The target is a peptidylprolyl isomerase from Winogradskyella sp.

Target sequence: MKYLLSIILIVSIPFVTNAQDKAEEISPQLIEANANDITSEYNKKLFLTGVQLPLFKKKVSEFLYKAEGIKNSLSGKEKLDALYLLQTEEAKYMQDILTQTQYRQYLKLRSNIQPLERS

Starting binder: ELILSEEELEKIKKYAKDPEEYEQLLQIFERALERAEQGDAENGLSAEEIIQNLKNFIEDFVRERKEELQ

The two are predicted to dock like this:
Amino acid sequence: MKYLLSIILIVSIPFVTNAQDKAEEISPQLIEANANDITSEYNKKLFLTGVQLPLFKKKVSEFLYKAEGIKNSLSGKEKLDALYLLQTEEAKYMQDILTQTQYRQYLKLRSNIQPLERS
Amino acid sequence: ELILSEEELEKIKKYAKDPEEYEQLLQIFERALERAEQGDAENGLSAEEIIQNLKNFIEDFVRERKEELQ
């Protein structure tokens, strides 16, 4: 007597067709590392206080997170326009954190420390 | 080194526009000297690098203030 088994195979897992689907996912560890590096470059030149430093870094992190979203969703002129507006918004928050003399220097340092586009 | 510190302090005194700006610049000056004395473990800078960065900050401030006075 042979066992006839009705095997119901459910093969419903599509794989690997969009390895770039994770390209929209933003790495918190990479954002924090980049925020630390950027903040350190500014701190070398602006002499941030113990109160200013964490506030400054938090805003850099927020900028980087939003900038990654823009880079993942836009291209060409639309991307650059959105990054420019985002950088302008970041600067408004930095003005509240920095003294007037620090803020003037921050604005001069941005193009070197946080260029909008390298390519 | 003391001569360099006095020179930069004189620039702050000369070009600050009001007492608030003078105090802000003096606090930056003092913070830079404190970092140079204690070492800047957070940023990995030598005392010489810290002093050069302070000098550059003040020279940029002086340059900008002179342009405003033109």

Every structure and binding outcome here is computed; none is measured.

## Candidate 1: R35->V and N43->S

Problem. Binder R35, on helix 2, hydrogen-bonds to target N43 and L48 and rests on F47. The binder's own N43, in a loop, bonds to target S40 and touches K44. Does R35->V with N43->S make a stronger or weaker candidate?

Solution. Far weaker, the prediction suggests, and no reliable complex emerges. Valine lacks arginine's reach and hydrogen-bond donors, a plausible cause, though the serine may contribute.

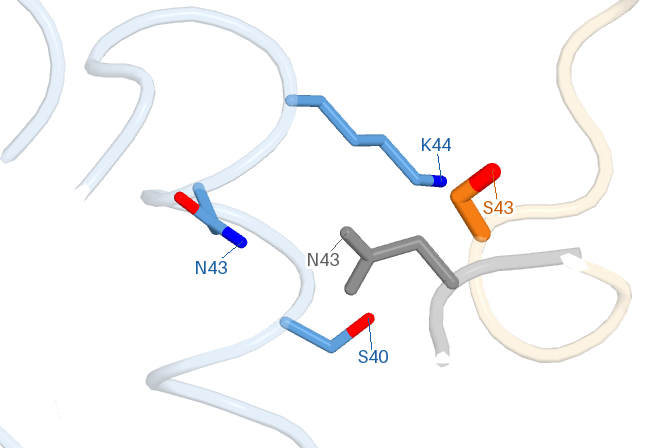
Binder N43->S beside target S40, N43 and K44, with the old side chain gray, the new one orange and target residues blue. Throughout, dashed lines are the polar contacts of just the one model drawn; a bond that most other predictions lack is treated as absent in the text.

## Candidate 2: F57->L

Problem. Binder F57, on helix 3, lies against target L46, T101, Q102 and Q105. Is F57->L predicted to improve on the running best?

Solution. No, it is a large step backward. Leucine keeps T101 and picks up F47 but loses the other partners. The broad aromatic ring probably spans a surface that leucine cannot.

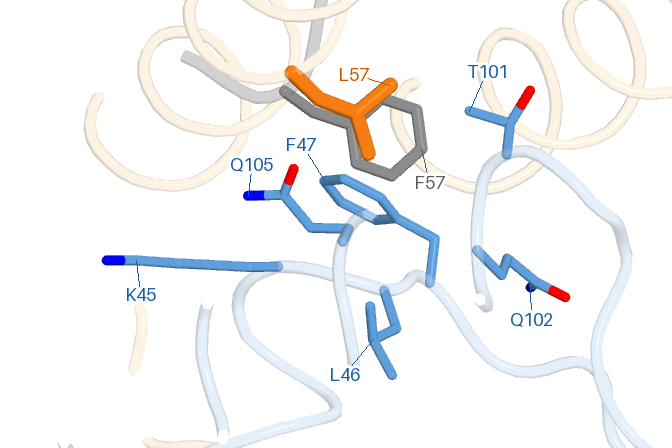
Binder F57->L among target K45, L46, F47, T101, Q102 and Q105.

## Candidate 3: E21->R and I28->V

Problem. On binder helix 2, E21 touches target T101, while I28 meets F47 and Q102. How do E21->R and I28->V affect the bound state?

Solution. The modelled complex is greatly destabilised. R21 only grazes target Q100, and V28 keeps just F47. The binder shifts, parting its L25 from T101 and its R31 from the F47 backbone. Either the charge reversal or the lost bulk could be responsible.

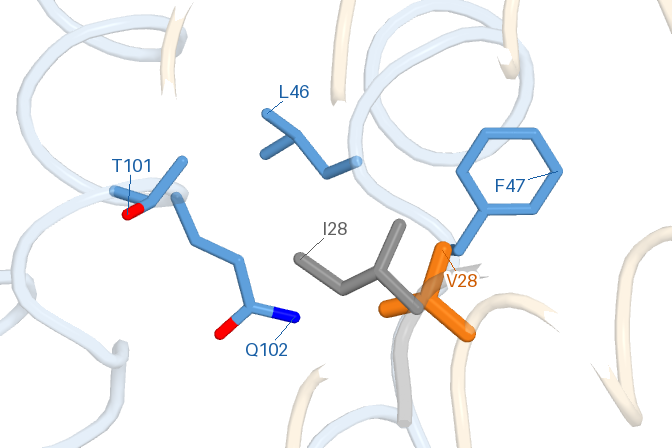
Binder I28->V near target L46, F47, T101 and Q102.

## Candidate 4: L54->W

Problem. Binder L54, on helix 3, sits against target F47. How does the L54->W variant bind compared with the running best?

Solution. It is expected to bind more weakly. Tryptophan still meets F47, so the contacts leave the decline unexplained. Its large ring may fit poorly while finding no additional partner.

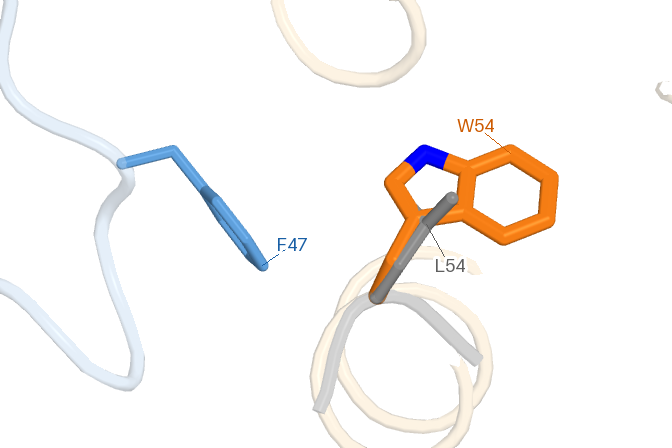
Binder L54->W beside target F47.

## Candidate 5: R35->Y and L45->I

Problem. Binder R35 engages target N43, F47 and L48, and the binder's loop residue L45 touches target K44. Are R35->Y and L45->I positive, negative or null for affinity?

Solution. Strongly negative, by prediction. I45 keeps K44, and Y35 keeps all three partners but drops the bond to the target N43 backbone. Despite gains elsewhere, including binder D60 bonding to target Q105, binder L25 leaves T101, binder N43 releases S40, and R31 trades the F47 backbone for that of L48. Tyrosine may be unable to reproduce arginine's network, though neither mutation is isolated.

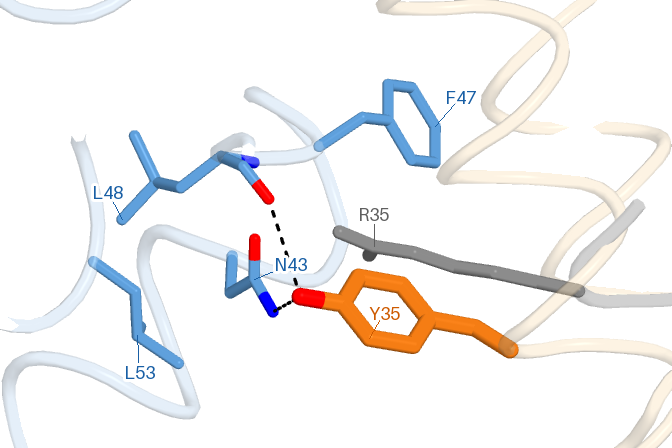
Binder R35->Y near target N43, F47, L48 and L53.

## Candidate 6: Q24->T

Problem. Binder Q24, on helix 2, leans on target T99. Can the Q24->T variant out-bind the running best?

Solution. No, the prediction falls far short. Threonine merely brushes target T49 and T99, and the binder moves. Helix 3 gains contacts with target F47 and T101, but helix 2 loses L25's touch on T101, I28's on Q102 and R31's bond to F47. A short, branched side chain probably suits this helical position poorly.

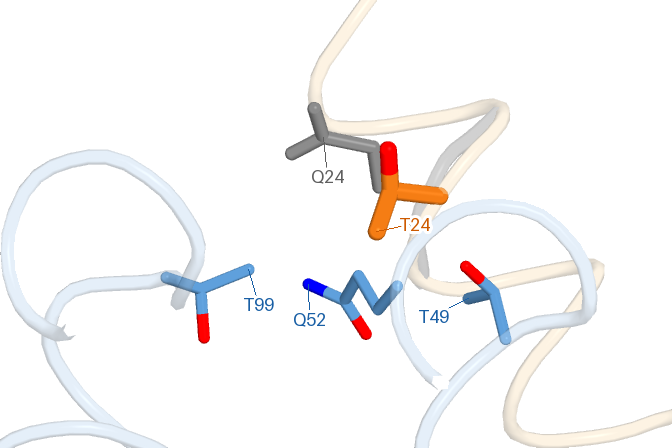
Binder Q24->T near target T49, Q52 and T99, with the old binder superimposed on the new pose.

## Candidate 7: I50->M

Problem. Binder I50, on helix 3, only skims target F47. Would I50->M give a stronger or weaker candidate?

Solution. Much weaker, it seems, with no dependable placement predicted. So faint a contact does not explain this. Isoleucine may support the binder's own packing in a way flexible methionine cannot.

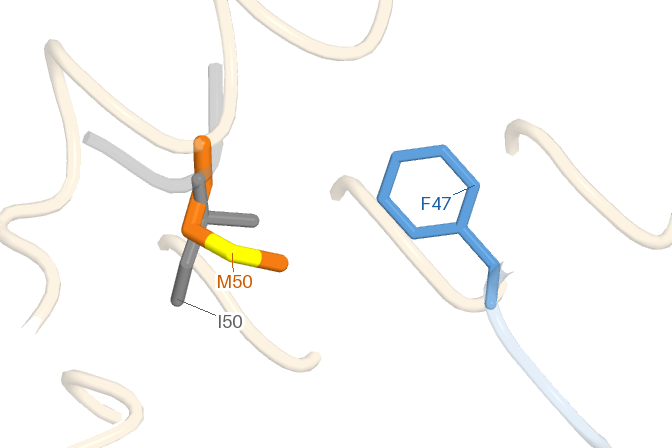
Binder I50->M beside target F47.

## Candidate 8: K17->L and R31->Q

Problem. Binder K17, in a loop, hydrogen-bonds to target Q100. R31, on binder helix 2, bonds to the target F47 backbone and lies against F47 and T49. Are K17->L and R31->Q predicted to be an improvement?

Solution. No, they are a major setback, leaving the binding position uncertain. Leucine's side chain cannot hydrogen-bond, and glutamine has less reach than arginine. Either could matter.

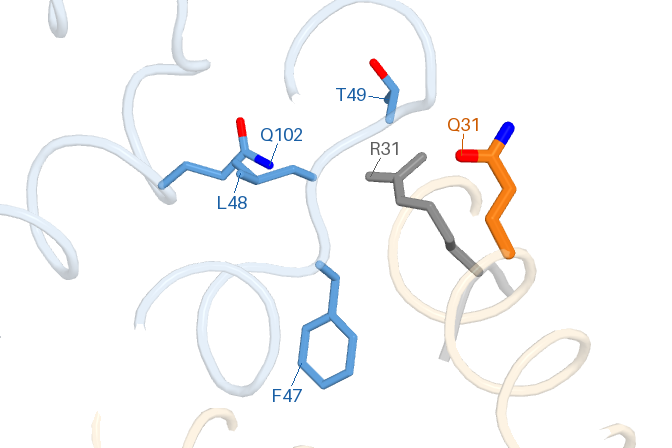
Binder R31->Q near target F47, L48, T49 and Q102, with the variant superimposed on the earlier design's pose.

## Candidate 9: N43->G and N53->K

Problem. Binder N43 contacts target S40 and K44. Binder N53, on helix 3, bonds to the target K44 backbone and touches K45. What do N43->G and N53->K do to the bound state?

Solution. They are predicted to destabilise it severely, and no convincing complex forms. Glycine removes a bonding side chain, while lysine brings positive charge toward two target lysines. Both are plausible causes.

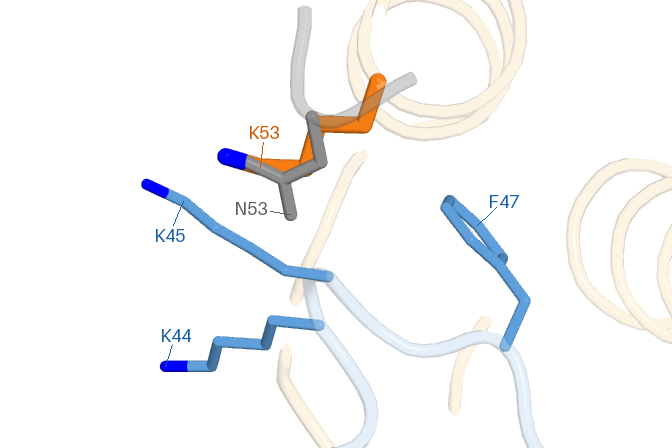
Binder N53->K near target K44, K45 and F47.

## Candidate 10: Q24->E

Problem. Binder Q24 rests on target T99. How does Q24->E bind relative to the running best?

Solution. It is predicted to bind more tightly, and becomes the running best. Glutamate keeps T99. The backbone of binder F57 gains a bond to target Q105, while binder I28 leaves Q102. These contacts hardly explain the gain, but a target helix begins at Q100, and the start of a helix generally favors nearby negative charge.

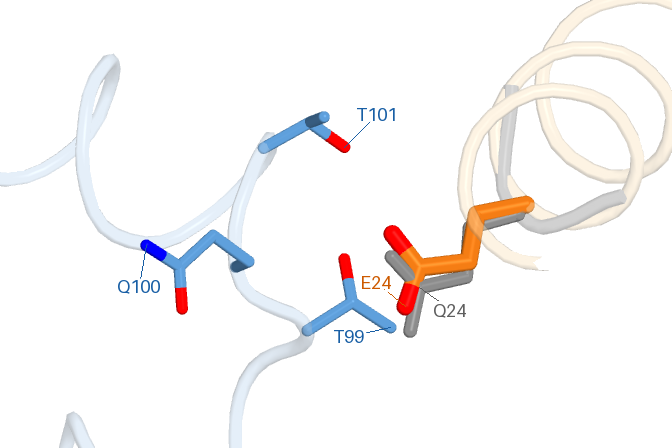
Binder Q24->E beside target T99, Q100 and T101.

## Candidate 11: L54->T and F57->W

Problem. Binder L54 touches target F47, and binder F57 covers L46, T101, Q102 and Q105. Are L54->T and F57->W positive, negative or null for affinity?

Solution. Very negative, most likely, and the model finds no trustworthy arrangement. Threonine offers F47 less nonpolar surface, and tryptophan may crowd its neighbors. This pair cannot separate those effects.

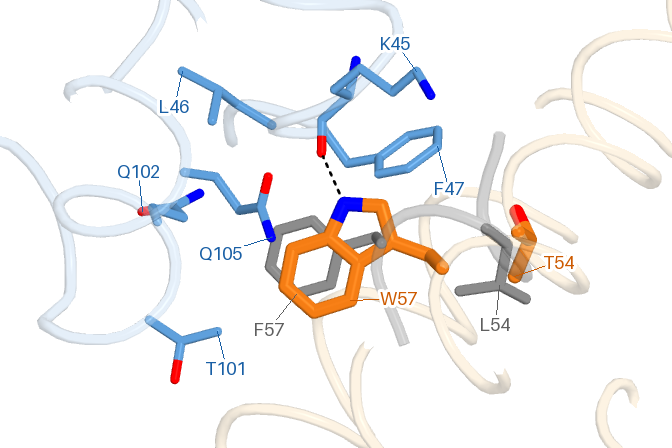
Binder F57->W and L54->T among target K45, L46, F47, T101, Q102 and Q105.

## Candidate 12: R31->F and L54->M

Problem. Binder R31 bonds to the target F47 backbone and touches T49, while binder L54 meets F47. Can R31->F with L54->M out-bind the running best?

Solution. No, it is predicted to trail badly. F31 keeps T49 and M54 keeps F47, but phenylalanine cannot supply arginine's hydrogen bond. Binder R35 also loses the target N43 backbone, and F57 loses L46 and its bond to Q105. Extra packing on target F47 and Q102 apparently fails to compensate, though the blame cannot be divided between the mutations.

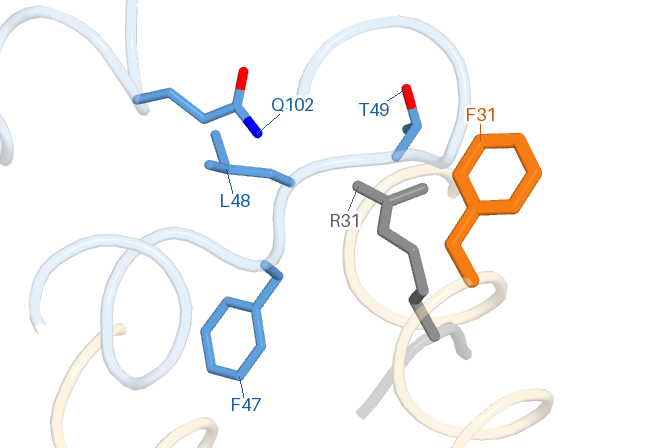
Binder R31->F near target F47, L48, T49 and Q102.

## Candidate 13: E24->T and R65->E

Problem. Binder E24 touches target T99, and R65, on binder helix 3, sits near the like-charged target R104. Do E24->T and R65->E make a stronger or weaker candidate?

Solution. Far weaker in the model. E65 forms a salt bridge with R104 and T24 still touches T99, but binder L25 leaves T101 and F57 loses its bond to Q105. Threonine at 24 also fared badly alone, making it the likelier cause.

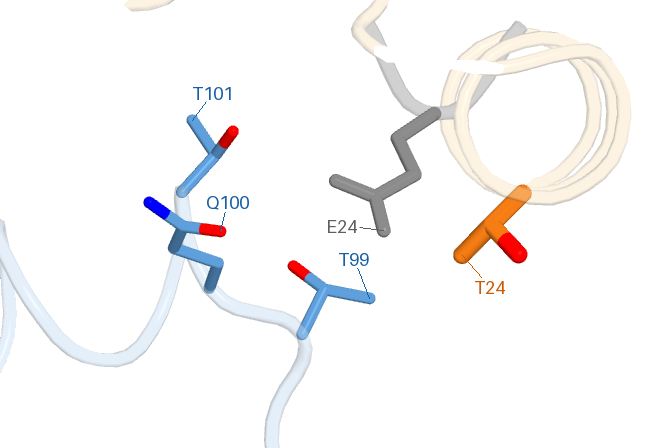
Binder E24->T beside target T99, Q100 and T101.

## Candidate 14: F57->W

Problem. Binder F57 lies against target L46, T101, Q102 and Q105. Is F57->W alone predicted to improve on the running best?

Solution. No, it is a long step backward, with no credible bound position. This mutation could by itself account for candidate 11. Since leucine also fares badly, the site seems to need phenylalanine's particular size and shape.

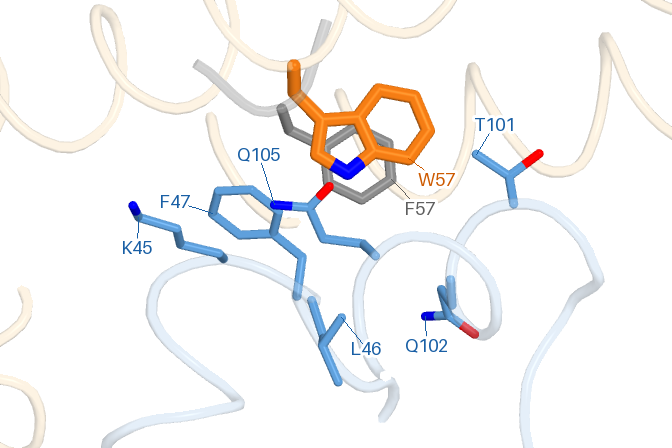
Binder F57->W among target K45, L46, F47, T101, Q102 and Q105.

## Candidate 15: L25->T

Problem. Binder L25, on helix 2, presses on target T101. How does L25->T affect the bound state?

Solution. The computed complex is destabilised. Threonine hydrogen-bonds to T101 and binder I28 regains Q102, but binder L54 loses F47. Leucine's nonpolar bulk is probably worth more here than the new bond.

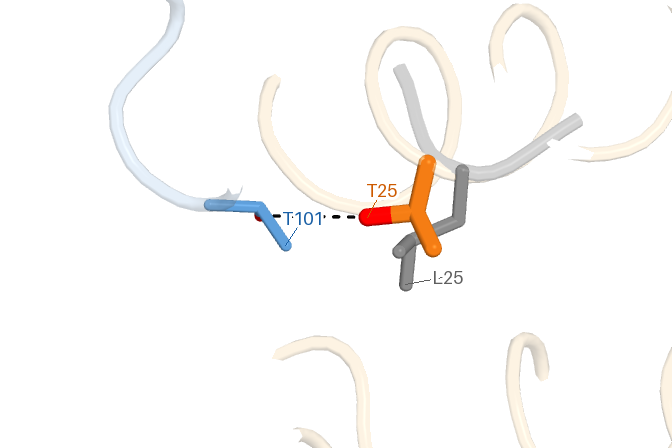
Binder L25->T beside target T101.

## Candidate 16: I3->E

Problem. Binder I3, on helix 1, has no lasting contact with the target. How does I3->E bind compared with the running best?

Solution. It is expected to bind about equally, and the running best stays. Glutamate finds no steady partner either, which likely explains why the added charge matters little.

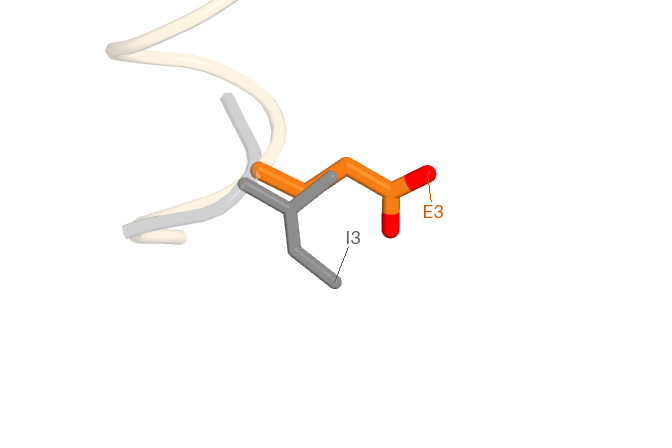
Binder I3->E, with no target residue close enough to draw.

## Candidate 17: E24->D and D60->S

Problem. Binder E24 rests on target T99, while D60, on binder helix 3, scarcely reaches target Q105 and K108. Are E24->D and D60->S positive, negative or null for affinity?

Solution. Positive, the prediction says, and this becomes the running best. D24 nestles against target T99 and T101, hydrogen-bonding to both and to the T101 backbone. S60 bonds to Q105 and K108. Aspartate seems to keep the useful charge at a better length for the start of the target helix, but either mutation may deserve the credit.

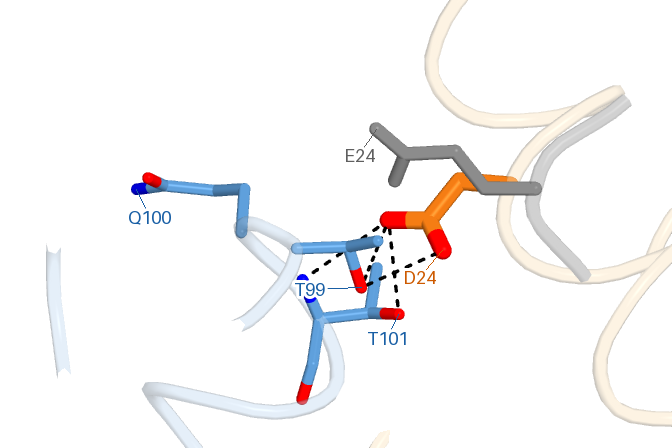
Binder E24->D beside target T99, Q100 and T101.

## Candidate 18: Y22->F

Problem. Binder Y22, on helix 2, makes no persistent target contact. Can Y22->F out-bind the running best?

Solution. No, the prediction is roughly a tie, so the mutation is not kept. Phenylalanine also stays clear of the target, and the hydroxyl appears dispensable.

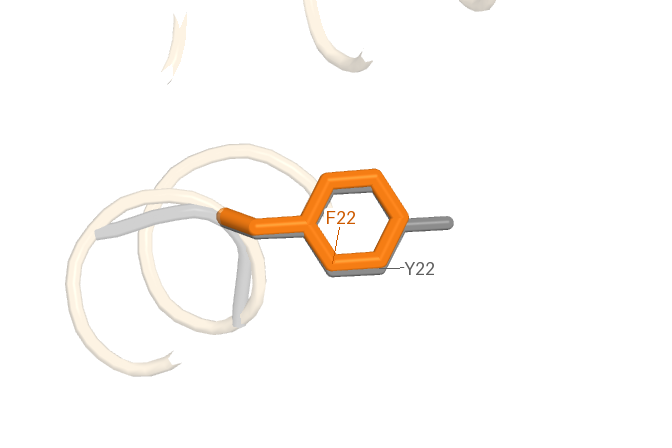
Binder Y22->F, with no target residue near enough to show.

## What the target wants

The overall best is candidate 17, which differs from the start by Q24->D and D60->S and is predicted to bind better, with a confidently modelled interface.

Final binder: ELILSEEELEKIKKYAKDPEEYEDLLQIFERALERAEQGDAENGLSAEEIIQNLKNFIESFVRERKEELQ

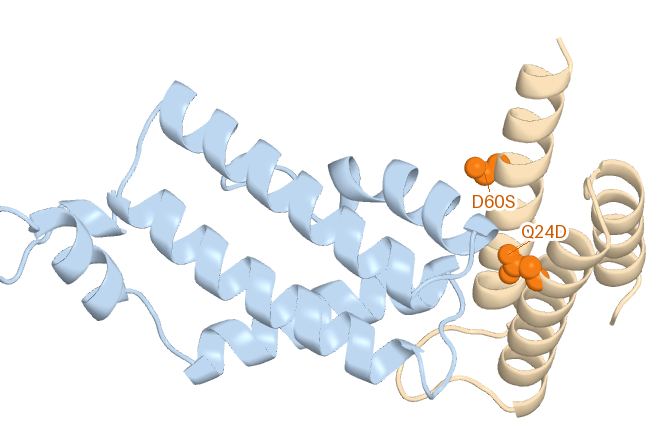
The whole final complex, with the target pale blue, the binder pale orange and the side chains that differ from the start as orange spheres.

The predictions favor a closely fitted nonpolar center: binder I28, A32 and L54 around target F47, L25 on T101, and F57 across L46, T101, Q102 and Q105. They also favor retaining I50, despite its faint contact in the starting design.

Around that center, they favor an acid at binder position 24 facing target T99 and T101, with aspartate doing best in company with S60, which bonds to Q105 and K108. The best model also keeps binder R31, R35, N43 and N53 hydrogen-bonding to the target stretch from S40 to L48, though these were only changed in paired mutations. Binder E64 and E68 form salt bridges with target K108 and R104, respectively, but their value is untested.

The predictions argue against leucine or tryptophan at binder position 57, tryptophan at 54, methionine at 50 and threonine at 24 or 25. A new hydrogen bond or salt bridge does not ensure a predicted gain when packing is lost elsewhere, and the mutations tried away from the interface, at 3 and 22, make little difference.